A phenylalanine in a surface loop is the most distinctive residue of this site, on a carrier domain-containing protein from Tissierella. The starting design, a 91-residue minibinder, laid its first two helices across that loop and the neighboring helical face.

Target: MHSKKNIEKKVIEIVEKICSREVEQINTNIFMNPFYMSSRELAYIFIELEKEYNIDLNELVEEYKNHTVANLIDAVVKVTSLAEVV

Starting binder: SEEEELSAEIREELERIKERVEEALEALLEEYQEELAAGEDEDEVNERYQEEFLELAKQYKAALEIGDMSRGEFENNPEAQRALAELAAEQ

A model of the two together, with the target as the first chain:
Amino acid sequence: MHSKKNIEKKVIEIVEKICSREVEQINTNIFMNPFYMSSRELAYIFIELEKEYNIDLNELVEEYKNHTVANLIDAVVKVTSLAEVV
Amino acid sequence: SEEEELSAEIREELERIKERVEEALEALLEEYQEELAAGEDEDEVNERYQEEFLELAKQYKAALEIGDMSRGEFENNPEAQRALAELAAEQ
């Protein structure tokens, strides 16, 4: 259903759209230099990802272990893979 | 209109709820940053952030979903009505 490459692209698009800025680094803390994401922006991103992939917010937050775009991508991949196994 | 909008009273209540949740989300990030700057354990700080963030994100989502309903959808949805009452009480 969803390849990791397609998820990576879509997550980055959603982040860039909501934050109105480019994601140049995916392994740095999103709340700090240089990105400075707000918690409001992060909440919107989670809600949009829930809509995009029909995934559960509880599961997504549980898999989101550190505040990087890379980890957000990995969390979405993991949660969507679990849903497909059912 | 073709689809009746929620009453002005309900729309204003939803805006107040969203504003309160947005303020709480901002305060949560400030706490996170202050705790890290104070040298608290990063894993513990993050766990506290994640727990509070999840609850606030659920409230935000509920407010947005109710706000997207027509009046008829809301009036025929007792769970949405209960959710609005619970959100209003979270002050």

All structures and binding effects here were predicted by computation, not measured. Each mutant was compared with the template, the best design up to that point. Changed residues belong to the binder, and the partners they touch to the target.

## Mutant 1

E22R and Q33N changed helix 1, where Glu22 lay against target Arg40 and Gln33 grazed Phe31. F53E, on helix 2, replaced a ring contacting Leu42, Ala43, Phe46 and Val61. The predicted effect on binding was strongly unfavorable. No reliable pose emerged, possibly because a carboxylate is costly to bury in that hydrophobic patch.

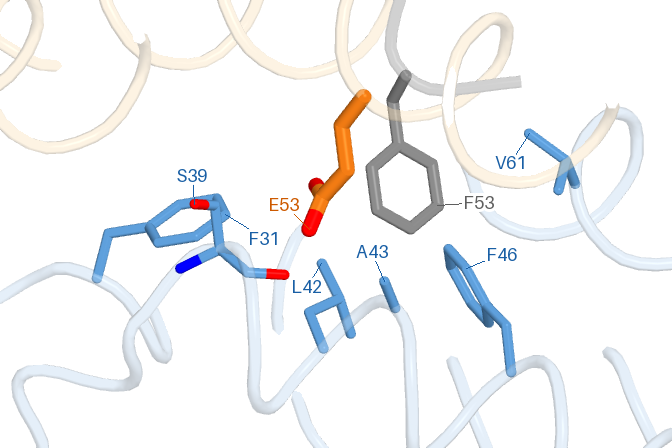
F53E near target Leu42, Ala43 and Phe46, with the old side chain gray, the new orange and target residues blue. Dashes in these pictures mark polar contacts in a single prediction; the text follows the consensus of the predictions, so the two can differ.

## Mutant 2

N46T, Y49L and Q50I altered helix 2. Asn46 had hydrogen-bonded to target His67, Tyr49 to Ser39 and Gln50 to the Tyr64 backbone; Tyr49 also touched Phe31 and His67. Together they did essentially nothing to predicted binding, and were not kept. Thr46 still bonded to His67, Ile50 retained Gln50's contact with Val61, and Leu49 lost touch, so the tyrosine seemed dispensable here.

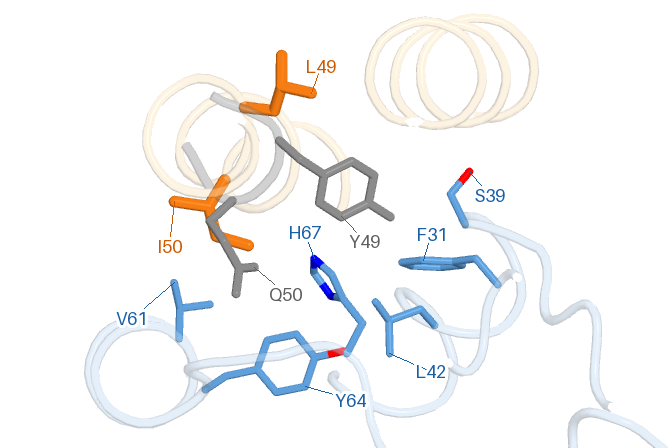
Q50I and Y49L near target Phe31, Ser39, Val61 and Tyr64.

## Mutant 3

L54D, K58N and Y60R followed, further along helix 2. Leu54 had touched target Leu57, Asn58 and Val61, Lys58 bonded to Asn58, and Tyr60 contacted Tyr44 and Ile47. The changes produced much looser predicted binding, with no dependable pose. Putting charges against nonpolar surface was a plausible cause.

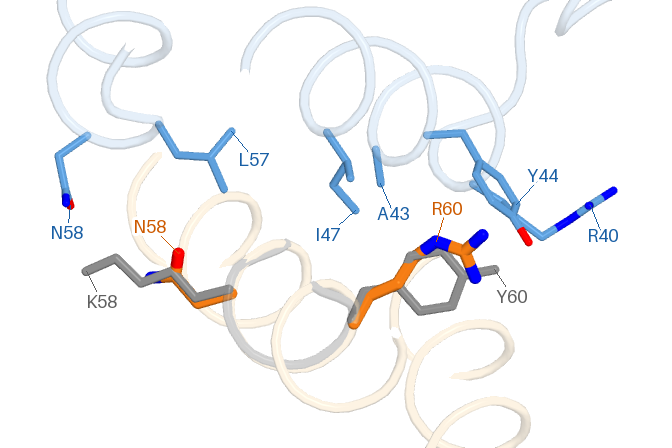
Y60R and K58N laid onto the template's pose, near target Tyr44, Ile47 and Asn58.

## Mutant 4

E22R returned with L29F and Y49H, replacing the glutamate beside target Arg40, a leucine on Phe31 and Ser38, and the tyrosine bonded to Ser39. Against the template, predicted binding was inferior. Phe29 additionally reached Tyr36 and Met37, while His49 kept Ser39 but lost His67. Arg22 stayed against Arg40, where like charges may have offset the extra packing.

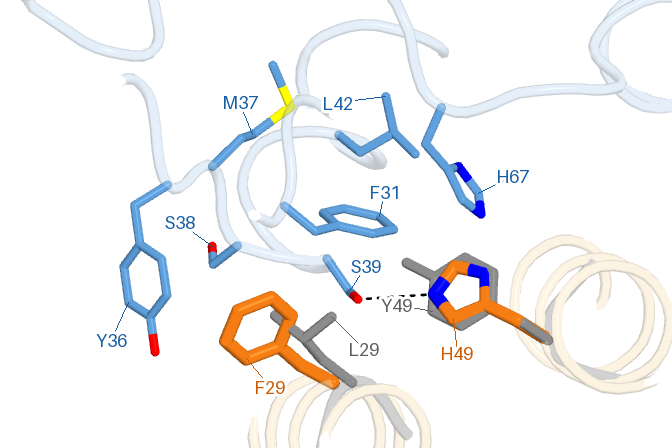
L29F and Y49H near target Phe31, Tyr36, Met37 and Ser39.

## Mutant 5

E22R was next paired with L54S and K58A, shortening the side chains that met target Leu57, Asn58 and Val61. The modeled complex became far less stable. Ser54 only brushed the surface, Ala58 lost the Asn58 hydrogen bond, and Arg22 sat near Arg40. Lost packing and repulsion probably added up.

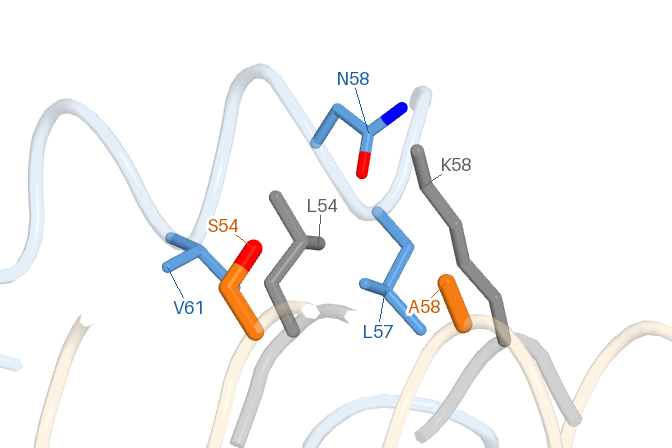
L54S and K58A near target Leu57, Asn58 and Val61.

## Mutant 6

L36F, Y49A and K61W spanned both helices. Leu36 had skimmed target Met32, Tyr49 lay on Phe31 and His67, and Lys61 crossed Ile47 to form a salt bridge with Glu50. Modeling suggested greatly loosened binding. Without a trustworthy pose the cause was unclear, although tryptophan cannot replace that ion pair.

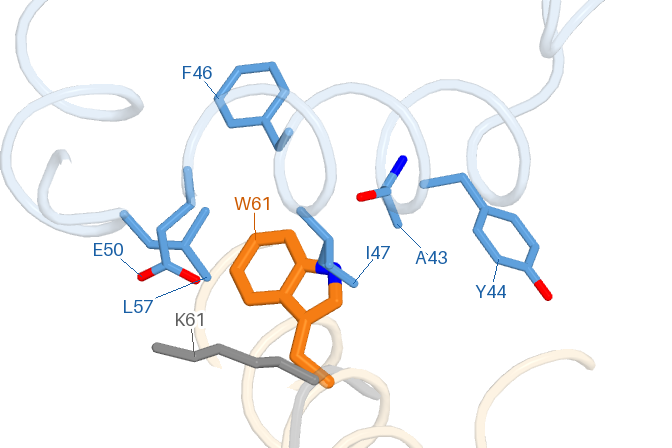
K61W laid onto the template's pose, near target Ile47 and Glu50.

## Mutant 7

R20N changed a helix 1 residue with no steady partner. Q50K replaced the glutamine at target Val61 and Tyr64, and A57L an alanine that hardly reached Ile47 and Leu57. The computed call was favorable, and this became the template.

Lys50 hydrogen-bonded to the backbone of Val61, Glu62 and Tyr64, where a helix ends and free carbonyls suit a positive charge. Binder Leu57 packed against target Ala43, Phe46, Ile47 and Leu57. Either could have helped; Asn20 made no steady contact.

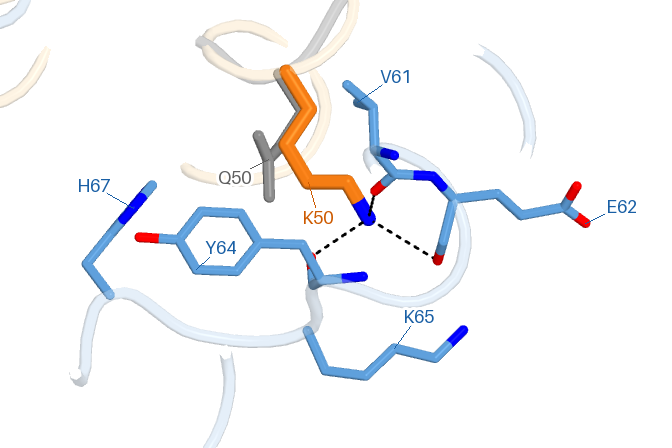
Q50K near target Val61, Glu62 and Tyr64.

## Mutant 8

L29W, Q33M and N46S replaced Leu29 on target Phe31 and Ser38, Gln33 at the edge of Phe31, and Asn46, now bonded to His67 and the Lys65 backbone. The set reduced predicted binding. Met33 reached Met32, but Trp29 kept only Phe31 and Ser46 only His67. Tryptophan may have fitted the loop poorly.

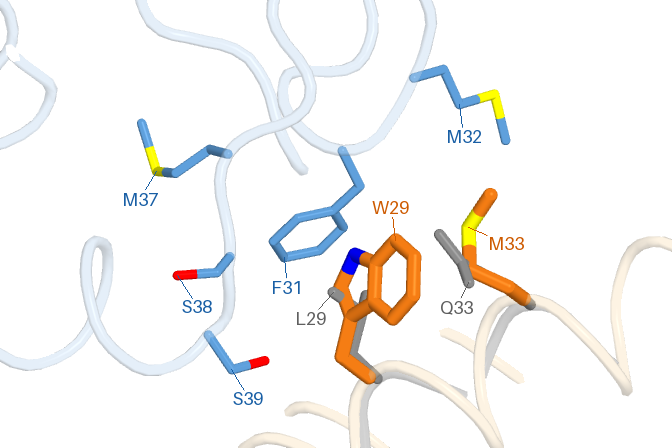
L29W and Q33M near target Phe31, Met32 and Ser38.

## Mutant 9

F53V and L54V trimmed helix 2's contacts with target Leu42, Ala43, Phe46, Asn58 and Val61, while K61Y replaced Glu50's salt-bridge partner. The result was far looser computed binding. Val53 scarcely reached Leu42, Val54 kept only Val61, and Tyr61 offered Glu50 a neutral hydrogen bond. The valines were probably too short to cover the patch.

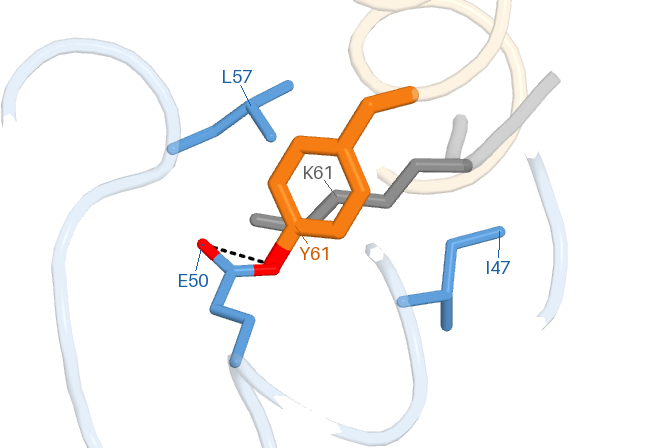
K61Y near target Ile47, Glu50 and Leu57.

## Mutant 10

Q33R, F53R and L64Q replaced the glutamine near target Phe31, the ring on Leu42, Ala43 and Phe46, and a helix 2 leucine on Tyr44. Predicted binding proved inferior to the template's. Arg33 bonded to the Phe31 and Met37 backbones, but Arg53 left the hydrophobic patch for His67, and Gln64 lost Tyr44. The new hydrogen bonds apparently did not repay the lost packing.

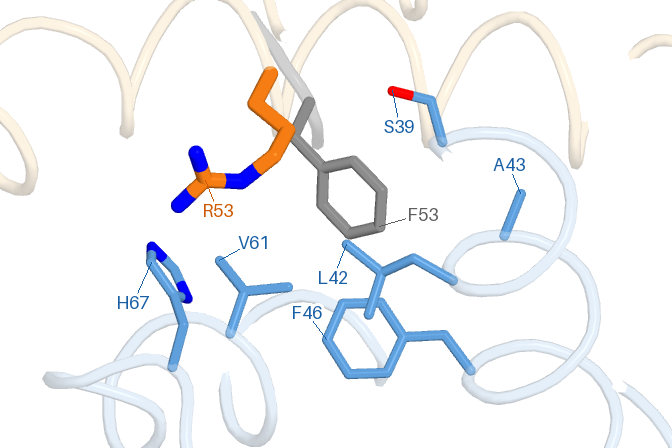
F53R near target Leu42, Ala43, Phe46 and His67.

## Mutant 11

E22Q, K58L and K61Y removed the charges facing target Arg40, Asn58 and Glu50, respectively. The complex was predicted to be much less stable. The binder shifted: Gln22 lost Arg40, Leu58 moved onto Val61, Tyr61 hydrogen-bonded to Glu50, and Tyr49 left Phe31 and Ser39. The charged residues may have helped hold the helices in register.

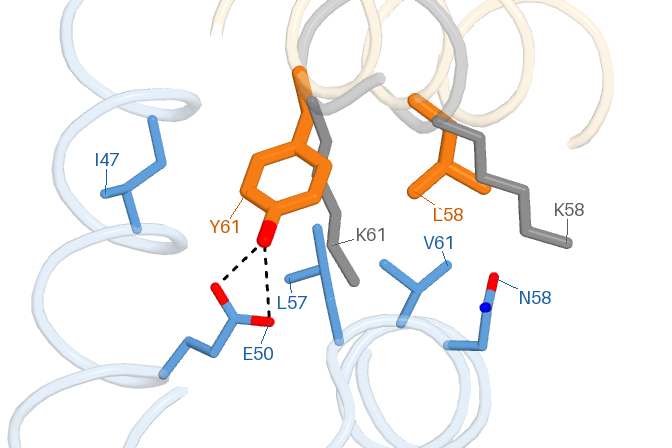
K61Y and K58L near target Glu50, Asn58 and Val61, with the old binder laid onto the new pose.

## Mutant 12

N46R, Y49F and L54M altered Asn46 at target Lys65 and His67, Tyr49 at Phe31, Ser39 and His67, and Leu54 at Asn58 and Val61. The model indicated sharply loosened binding. Met54 kept its partners and added Leu57, but Arg46 lost the hydrogen bonds, Phe49 disengaged, and binder Tyr32 left Asn29 and Phe31. Since Y49L had been tolerated, wider disruption at the loops seemed likelier than the missing hydroxyl alone.

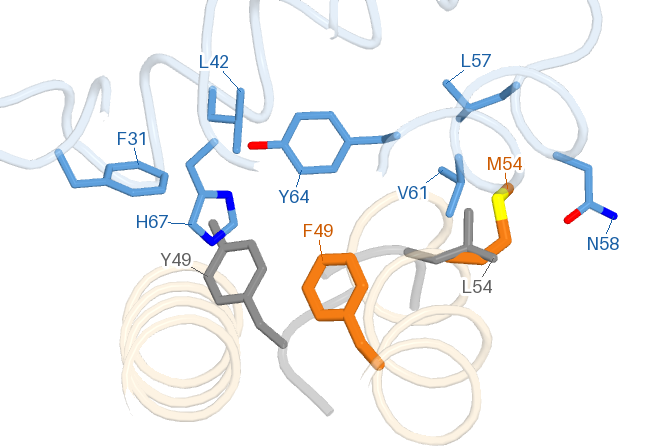
L54M and Y49F near target Phe31, Leu57, Val61 and His67.

## Mutant 13

E26D, Y32Q and Y49L faced the loops. Glu26 had grazed target Ser38 through Arg40, Tyr32 bonded to Asn29, and both tyrosines touched Phe31 and His67. The computed verdict was unfavorable. Asp26 bonded to Ser39 and Gln32 to His67, while Leu49 again made no steady contact. Removing both rings from Phe31 may have cost more than removing one.

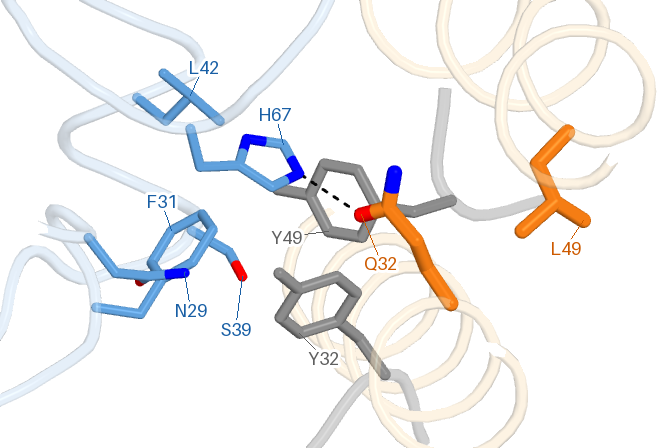
Y32Q and Y49L near target Asn29, Phe31 and His67.

## Mutant 14

Q33I and L36M changed marginal contacts with target Phe31 and Met32, and L57A undid the leucine on Ala43, Phe46, Ile47 and Leu57. Predicted binding was essentially unchanged, and the template stayed. Ile33 and Ala57 only skimmed the target and Met36 lost contact, but Phe53, Leu54 and Tyr60 picked up packing, perhaps compensating. This hinted, without proof, that Lys50 mattered more in mutant 7.

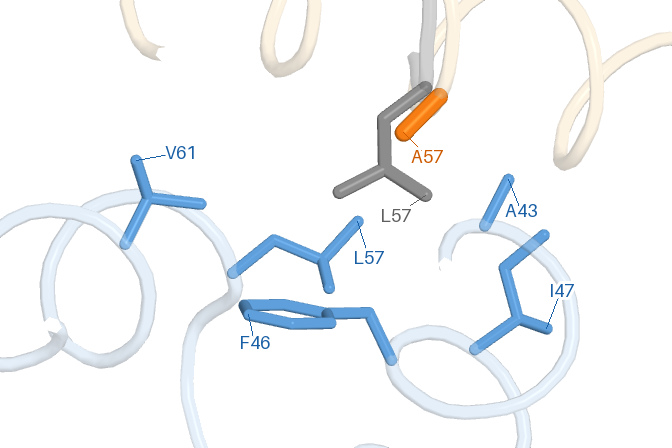
L57A near target Ala43, Phe46, Ile47 and Leu57.

## Mutant 15

L29Q and Q33L swapped the leucine on target Phe31 and Ser38 with the glutamine grazing Phe31, while A88I changed a helix 4 residue without steady contacts. They produced tighter predicted binding, and all were carried forward.

Gln29 retained the packing and hydrogen-bonded to the Met37 backbone and to both backbone and side chain of Ser39. Leu33 settled on Met32, and Ile88 stayed clear. An amide plausibly suited the loop's exposed polar groups, though no change was tested alone.

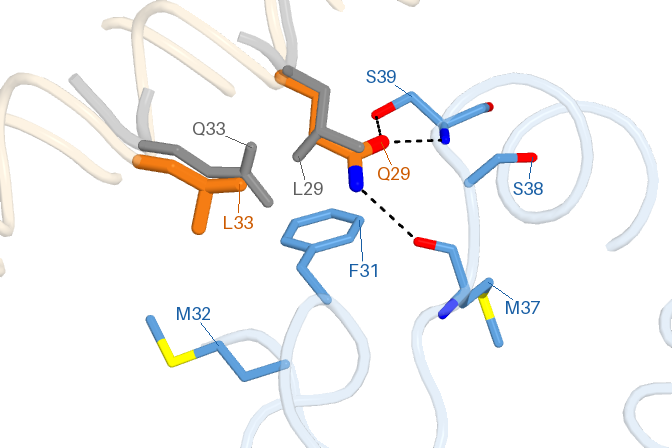
L29Q and Q33L near target Phe31, Met32, Met37 and Ser39.

## Mutant 16

Q29S, L54T and L57I replaced the amide bonded to target Met37 and Ser39, the leucine on Asn58 and Val61, and the leucine on Phe46 and its neighbors. Predicted binding was far inferior. Ile57 kept its partners, but Ser29 retained only Phe31 and Thr54 hardly made contact. Both shorter side chains probably lacked the reach.

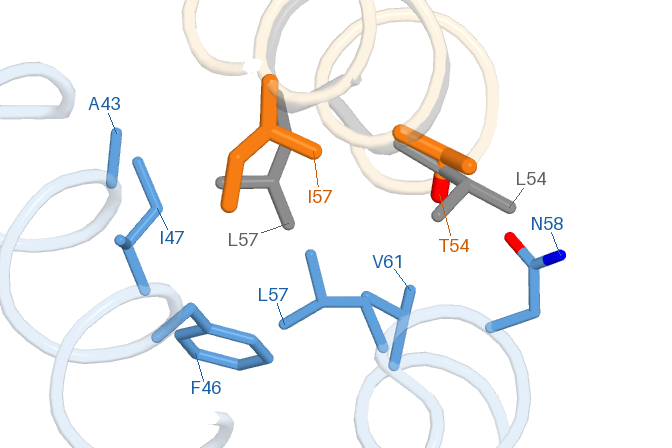
L57I and L54T near target Phe46, Ile47, Asn58 and Val61.

## Mutant 17

E22D, L25Y and L64E changed residues resting on target Arg40, Ser39 and Tyr44, respectively. The computed complex was less stable. Asp22 gained a salt bridge with Arg40 and Tyr25 spread onto Arg40 and Ala43, yet Glu64 lost Tyr44 and Tyr60 left Ala43. As in mutant 10, uncovering Tyr44 may have contributed.

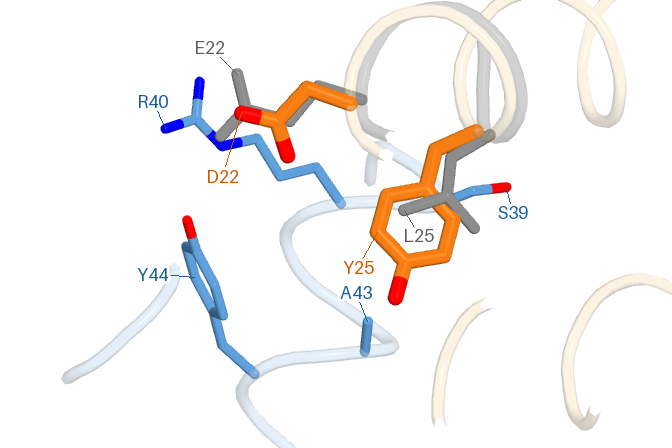
L25Y and E22D near target Ser39, Arg40 and Ala43.

## Mutant 18

L54F, L57Y and K61W put aromatics along helix 2, where the leucines had met target Val61 and Phe46, and the lysine Glu50. Modeling pointed to much weaker binding. All the rings packed, and Tyr57 hydrogen-bonded to Glu50, but the salt bridge disappeared, as did the bonds from Lys50 to Glu62 and Lys58 to Asn58. The added bulk may have displaced these polar contacts.

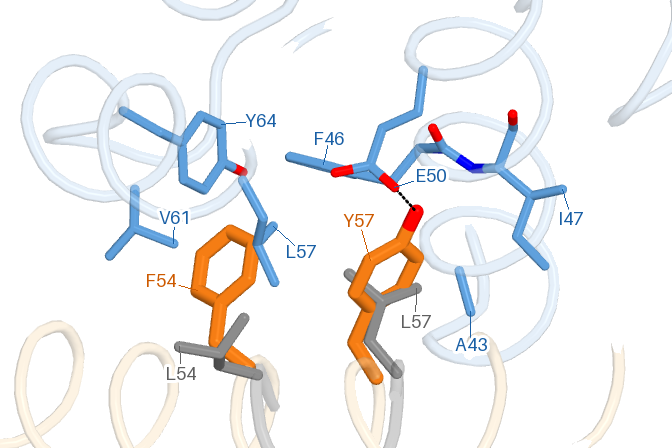
L57Y and L54F near target Phe46, Ile47, Glu50 and Val61.

## What the target wants

Mutant 15 was the best overall, carrying R20N, L29Q, Q33L, Q50K, A57L and A88I. Its predicted binding was far better than the starting design's, with a confidently modeled interface.

Final binder: SEEEELSAEIREELERIKENVEEALEALQEEYLEELAAGEDEDEVNERYKEEFLELLKQYKAALEIGDMSRGEFENNPEAQRALAELIAEQ

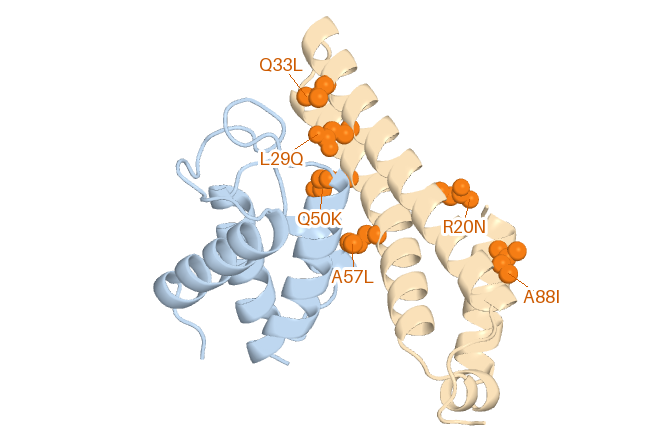
The final complex, with the target pale blue, the binder pale orange and changed side chains as orange spheres.

The predictions favored a hydrophobic center on helix 2: Phe53 on target Leu42, Ala43 and Phe46, Leu54 on Val61, and Tyr60 and Leu64 on Tyr44. Position 57 tolerated leucine or alanine. Around these, they favored Lys50 at the target's helix end, Lys58 at Asn58, Lys61 at Glu50 and Glu22 beside Arg40. At the loops, they favored Gln29 bonding to Met37 and Ser39, Leu33 on Met32, and Tyr32 on Phe31, with Tyr49 more negotiable.

Because changes came in groups, these assignments remained inferences. The predictions argued against charged or short side chains at 53 and 54, arginine at 22, polar residues at 64, and aromatics at 29 or 61.